# Shaping a minibinder against a molybdopterin synthase sulfur carrier

The target is the sulfur carrier subunit of molybdopterin synthase from Bacteroidota. Its binding site combines strands bearing exposed hydrophobic side chains, a short helix, an acidic loop and a glycine-rich C-terminal tail.

Target sequence: MPTLIIPTPLRKFTDSQGTFSAPADTVKSLLASLAEAHPGLKPHLFEDSGALRSFIRVYVGDEDIHALQGEDTPLDGRDDVSIIPAIAGGVGRSIL

Starting binder, 64 residues: SKREVRRLKKKVLMLLAEMLDEVEEFFKRNGLSEEAYEEVLKVFETAEERIIEVFERLLRRAED

The binder's first helix runs from the target's acidic Asp62 and Glu63, across Ile84, to Thr8 and Pro9. Its second helix meets Arg57 and the tail around Ile87. All structures and outcomes here come from computation, not experiment. Each step modifies the baseline, meaning the best design so far.

## 1. Glutamate 45 to alanine

Changing glutamate 45 to alanine should make binding tighter, according to the prediction. Both side chains rest against the target's Ile87 and Ala88 from the second helix. Alanine probably suits this nonpolar patch because it brings no charge that must shed water. The substitution joins the baseline.

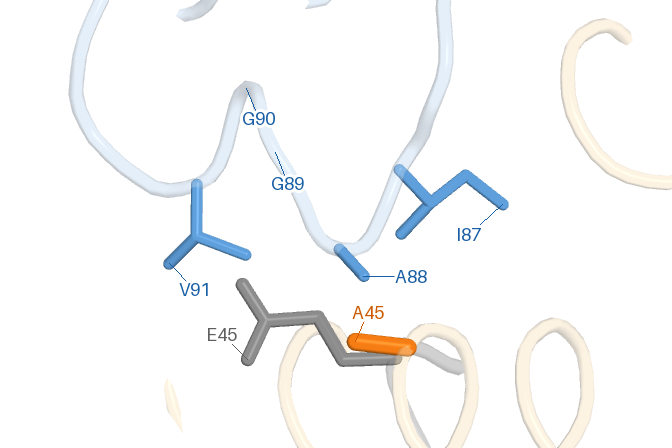
Glutamate 45 (old side chain, gray) to alanine (new, orange), with target residues Ile87 through Val91 in blue. Here and below, any dashes link polar atoms that lie close in one sampled model; the description keeps to bonds found in a majority of the models.

## 2. Lysine 10 to alanine, glutamate 48 to isoleucine

Predicted binding by this variant trails the baseline by far. In the baseline, Lys10 lies against the target's Tyr59 and Ile84, pairs with Asp62, and hydrogen-bonds to Ser82 and the Gly61 backbone. The binder's Glu48 pairs with target Arg57 and bonds to the backbone of Ile87 and Ala88. Neither replacement can form such polar links, and the variant cannot be placed reliably, so their separate costs are unknown.

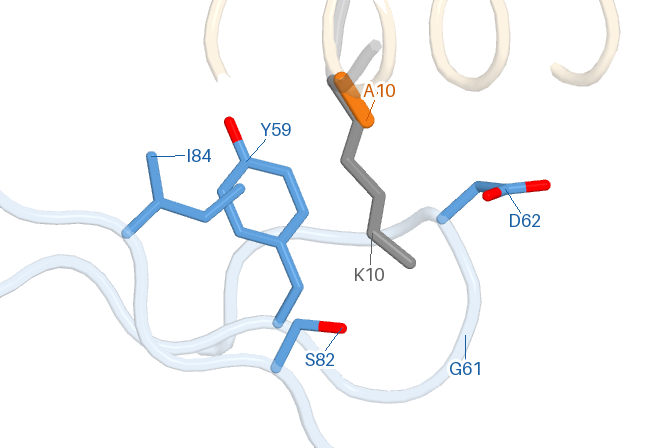
Lysine 10 to alanine, overlaid on the earlier pose, near target Tyr59, Asp62 and Ile84.

## 3. Glutamate 24 to aspartate, leucine 41 to valine

According to the prediction, these substitutions make the binder no better or worse at holding the target. Position 24 only grazes the end of the target's tail either way. Position 41 trades packing against target Val91 for a faint touch on Ile87, while the binder's Arg6 gains contact with Asp62. The baseline stands.

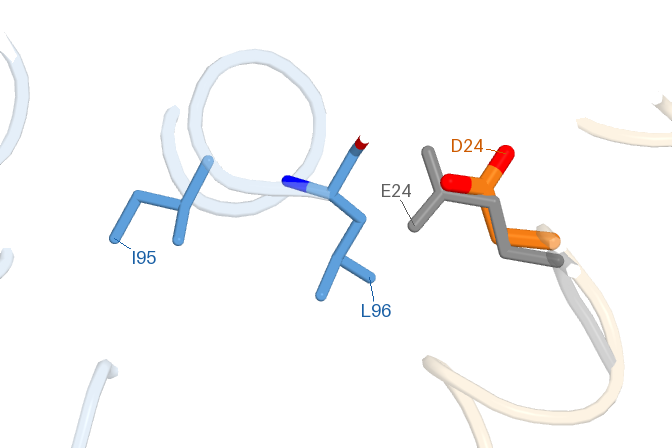
Glutamate 24 to aspartate, beside target Ile95 and Leu96.

## 4. Leucine 41 to lysine, phenylalanine 44 to leucine

The binder bearing this pair is predicted to outperform the baseline, and replaces it. Leu44 sits against the target's Ile87, as phenylalanine does. Lys41 gives up target Val91 and approaches Arg93, a normally repulsive meeting of positive charges. These contacts do not explain the gain.

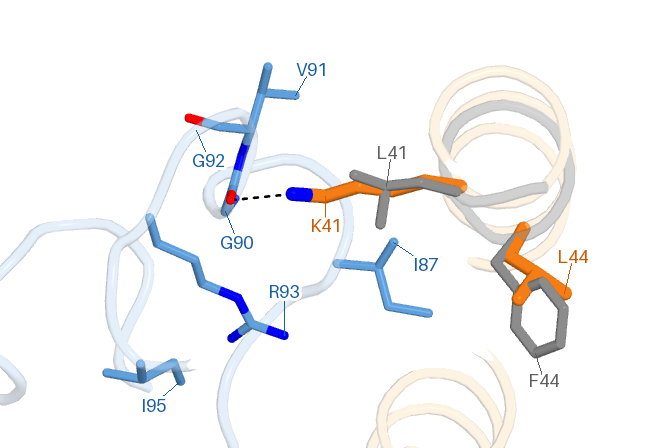
Leucine 41 to lysine and phenylalanine 44 to leucine, near target Ile87, Val91 and Arg93.

## 5. Methionine 14 to isoleucine, aspartate 21 to tyrosine

This variant is expected to engage the target more strongly than the baseline. On the first helix, Ile14 keeps the contact with target Ile84, while Tyr21 covers Thr8 as well as Pro9. The broad ring may outweigh a lost salt bridge between binder Glu25 and target Lys12, although either substitution could be responsible. Both carry forward.

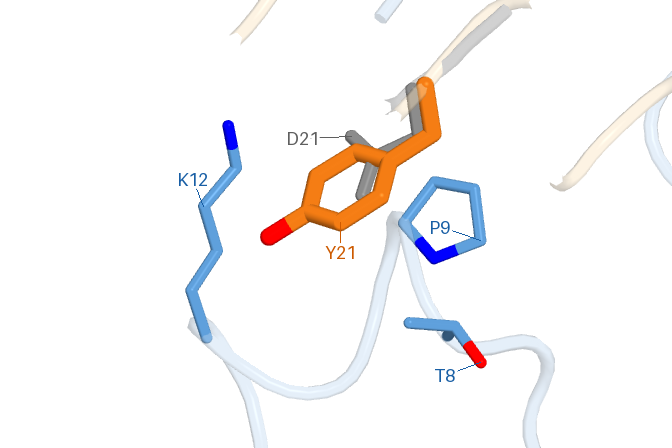
Aspartate 21 to tyrosine, with target Thr8, Pro9 and Lys12.

## 6. Tyrosine 37 to isoleucine, lysine 41 to methionine

The computed effect of this pair on binding is unfavorable. In the current baseline, Tyr37 hydrogen-bonds to the target's Ser94, and Lys41 to the Arg93 backbone. Ile37 makes no lasting contact, and Met41 only brushes target Ile87 and Val91. Losing these polar links to the tail plausibly explains the decline.

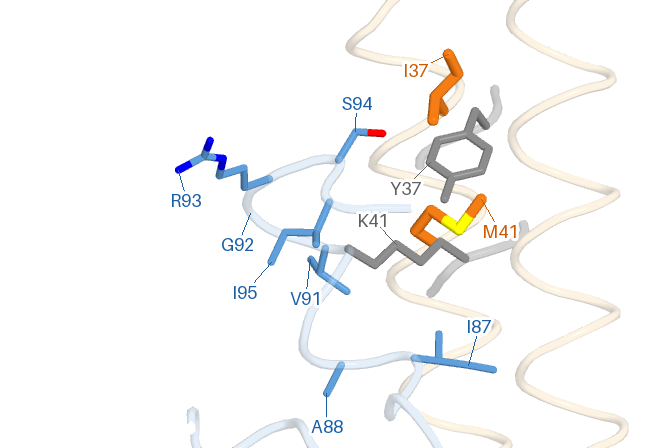
Tyrosine 37 to isoleucine and lysine 41 to methionine, near target Ile87, Arg93 and Ser94.

## 7. Glutamate 38 to tryptophan, lysine 41 to glutamate

Adding these substitutions should leave predicted binding no different. Glu38 is at the fringe of the interface, and tryptophan finds no stable partner there. Despite its reversed charge, Glu41 still bonds to the target's backbone, now at Gly90, suggesting that hydrogen bonding matters more here than charge. Neither substitution is kept.

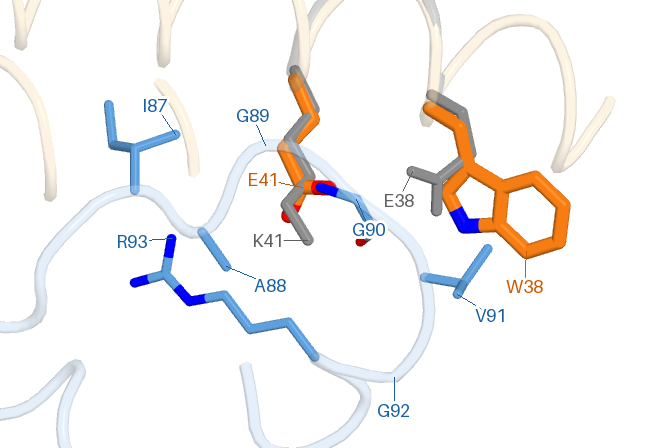
Glutamate 38 to tryptophan and lysine 41 to glutamate, along target Ile87 through Arg93.

## 8. Lysine 41 to histidine, alanine 45 to serine

Modelled binding by this variant resembles that of the baseline, which stays. His41 also finds a backbone partner on the target, this time Ile87. Ser45 keeps its contact with Ile87 but loses Ala88. The tail seems able to accommodate several polar side chains at binder position 41.

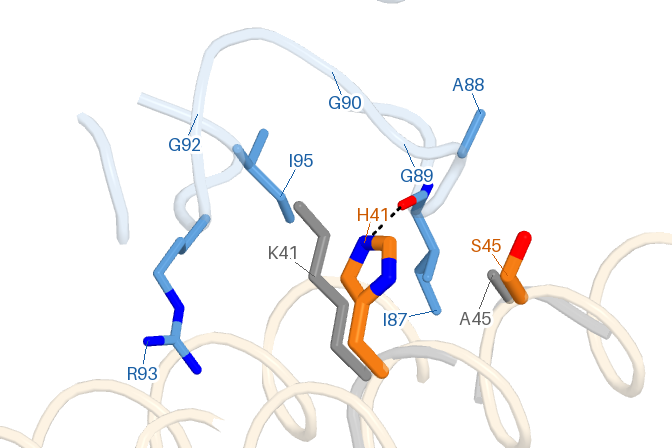
Lysine 41 to histidine and alanine 45 to serine, near target Ile87, Ala88 and Arg93.

## 9. Tyrosine 21 to histidine, glutamate 24 to leucine

By prediction, this pair leaves the binder's hold neither better nor worse. His21 covers the target's Thr8 and Pro9 as tyrosine does, so a smaller ring may suffice. Position 24 exchanges a hydrogen bond to target Ser94 for nonpolar contact with Leu96. The baseline is unchanged.

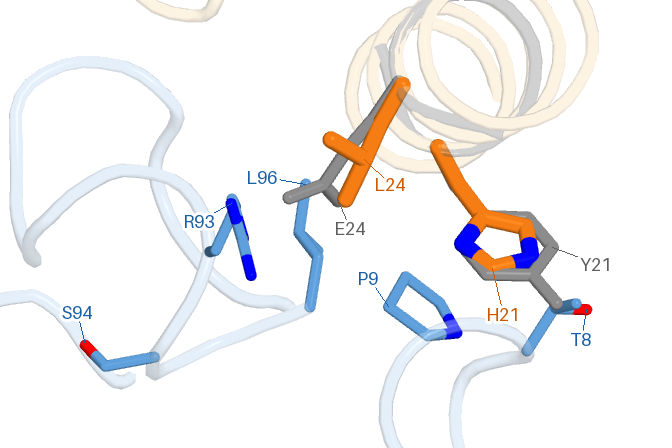
Tyrosine 21 to histidine and glutamate 24 to leucine, with target Thr8, Pro9, Ser94 and Leu96.

## 10. Tyrosine 21 to arginine

The binder bearing arginine here is predicted to underperform the baseline. Arg21 still lies against the target's Thr8 and Pro9, so the contacts alone give no reason. Perhaps a ring, whether tyrosine or histidine, fits against proline better than a flexible, charged chain.

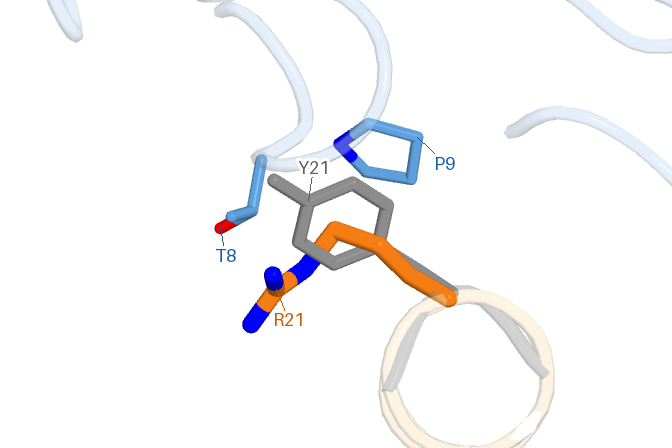
Tyrosine 21 to arginine, beside target Thr8 and Pro9.

## 11. Glutamate 18 to aspartate

The aspartate variant is expected to engage the target about as strongly as the baseline. Glu18 rests against target Thr8, whereas the shorter Asp18 hydrogen-bonds to it. The trade appears even and is not adopted.

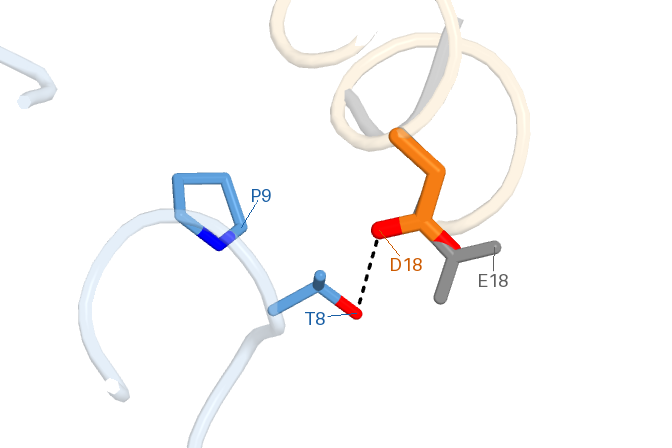
Glutamate 18 to aspartate, beside target Thr8 and Pro9.

## 12. Tyrosine 37 to arginine

This substitution has essentially no computed effect on binding and is not kept. Arg37 loses the hydrogen bond to target Ser94 and forms nothing stable instead. That bond therefore looks dispensable, which points tentatively to position 41 as the source of the decline in step 6.

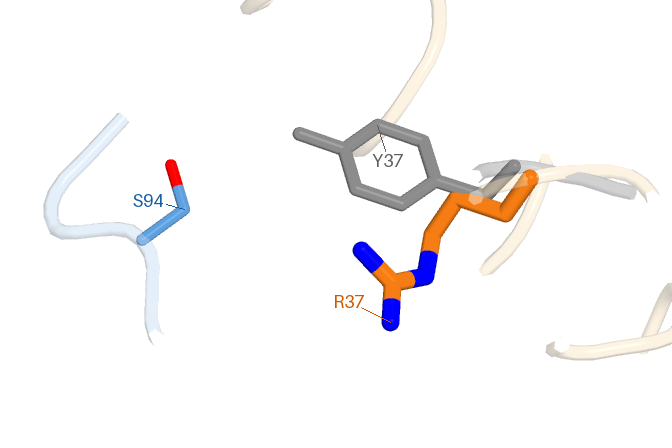
Tyrosine 37 to arginine, near target Ser94.

## 13. Arginine 7 to lysine, glutamate 48 to lysine

Adding this pair is predicted to make binding far weaker. No dependable model of the complex emerges, so only the old contacts offer guidance. Lysine at position 7 preserves the charge that pairs with target Asp62. At position 48 it would put a positive charge opposite target Arg57, making that the likelier cause.

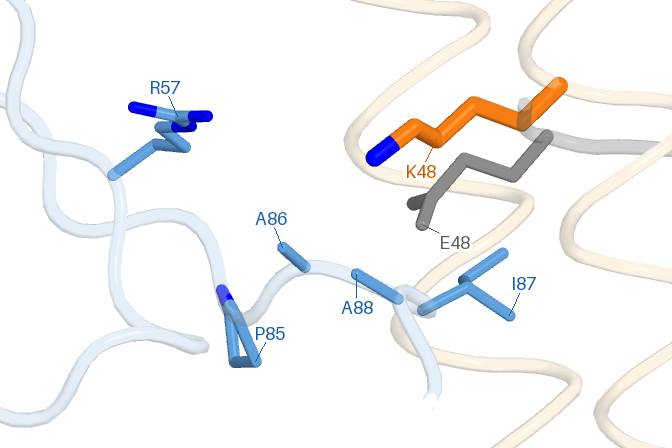
Glutamate 48 to lysine, with target Arg57 and Pro85 through Ala88.

## 14. Glutamate 38 to aspartate, glutamate 48 to alanine

Predicted binding by this variant falls far behind the baseline. Ala48 still touches the target's Ile87 but loses the backbone hydrogen bond and the Arg57 salt bridge. The binder's Leu13 also parts from Arg57. Position 38 loses only glancing contacts and tolerates change in step 7, so removing Glu48 probably dominates.

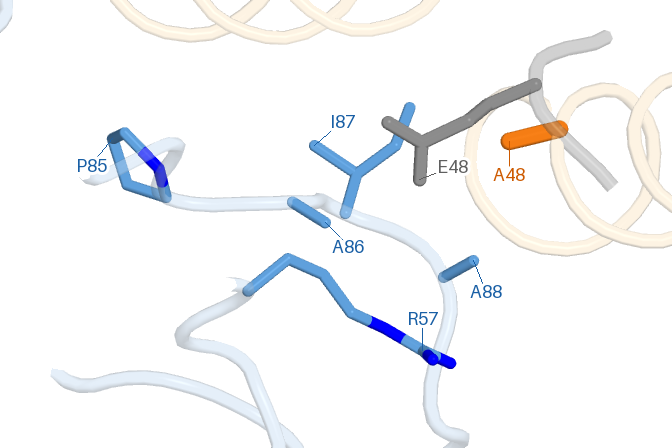
Glutamate 48 to alanine, with target Arg57 and Pro85 through Ala88.

## 15. Arginine 6 to lysine, glutamate 24 to arginine

According to the prediction, these substitutions make the binder better at holding the target. Lys6 preserves the salt bridge to target Glu63. Position 24 switches its hydrogen bond from target Ser94 to the Ile95 backbone, and the binder's Lys41 gains packing and a backbone bond at Leu96. A better grip on the tail's end is a plausible reason, though neither substitution is tested alone. Both enter the baseline.

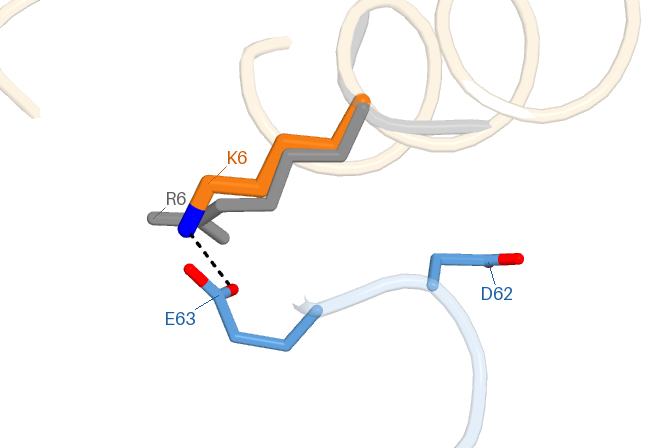
Arginine 6 to lysine, beside target Asp62 and Glu63.

## 16. Glutamate 48 to aspartate

The binder bearing aspartate here is computed to underperform the baseline. Asp48 keeps the salt bridge to target Arg57 but loses its packing and backbone bonds along Ala86 to Ala88. The binder's Ala45 and Glu49 also lose Ala88. Charge alone thus seems insufficient: glutamate's extra methylene probably lets it reach both Arg57 and the tail.

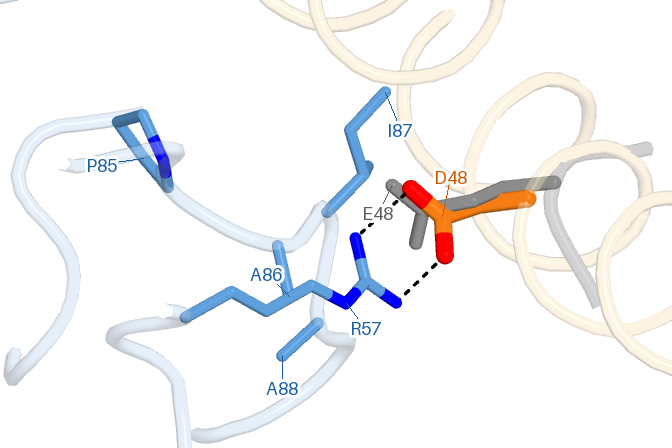
Glutamate 48 to aspartate, with target Arg57 and Pro85 through Ala88.

## 17. Lysine 6 to histidine, leucine 16 to valine

This variant is expected to engage the target less strongly than the baseline. Histidine, mostly uncharged at neutral pH, touches target Glu63 without forming a salt bridge. Position 16 only skims target Ile87 either way, and the binder's Lys10 gains contact with Ile84. The missing charge pair is the likelier cause, though valine may contribute.

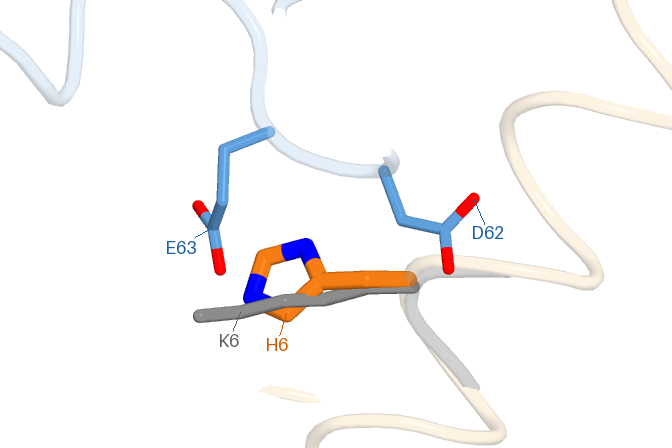
Lysine 6 to histidine, beside target Asp62 and Glu63.

## The resulting design

The best design comes from step 15 and is predicted to bind far better than the start, with a confidently modelled interface. It carries Lys6, Ile14, Tyr21, Arg24, Lys41, Leu44 and Ala45.

Final sequence: SKREVKRLKKKVLILLAEMLYEVREFFKRNGLSEEAYEEVKKVLATAEERIIEVFERLLRRAED

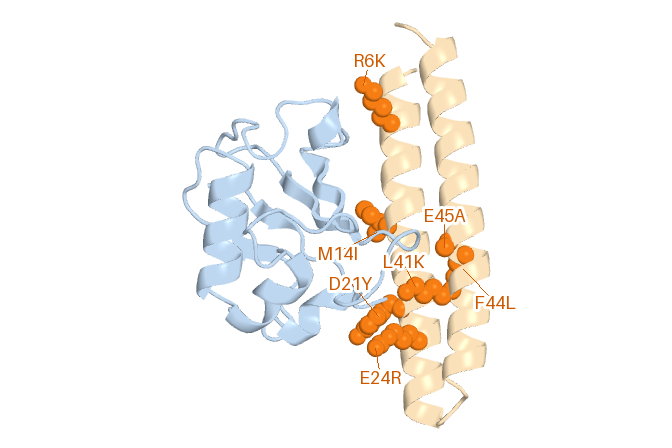
The final complex, with the target pale blue, the binder pale orange and side chains that differ from the start as orange spheres.

## What this target wants from a binder

Above all, the predictions favor glutamate at binder position 48, linking the target's Arg57 to the backbone of its tail. They also favor positive side chains at binder positions 6, 7 and 10, facing Asp62 and Glu63, although none of these is tested alone.

The preferred design surrounds the target's Ile87 with nonpolar Leu20, Leu44 and a small Ala45, and sets Ile14 against Ile84. A ring at binder position 21 appears to suit Thr8 and Pro9. The tail seems to favor a hydrogen-bonding side chain at binder position 41 and accommodates arginine at 24, while positions 18, 37 and 38 look more tolerant.

The predictions argue against shortening, neutralizing or reversing the charge of Glu48, and against arginine at 21 or glutamate at 45. More tentatively, they discourage a nonpolar residue at 41 and losing the positive charge at 6.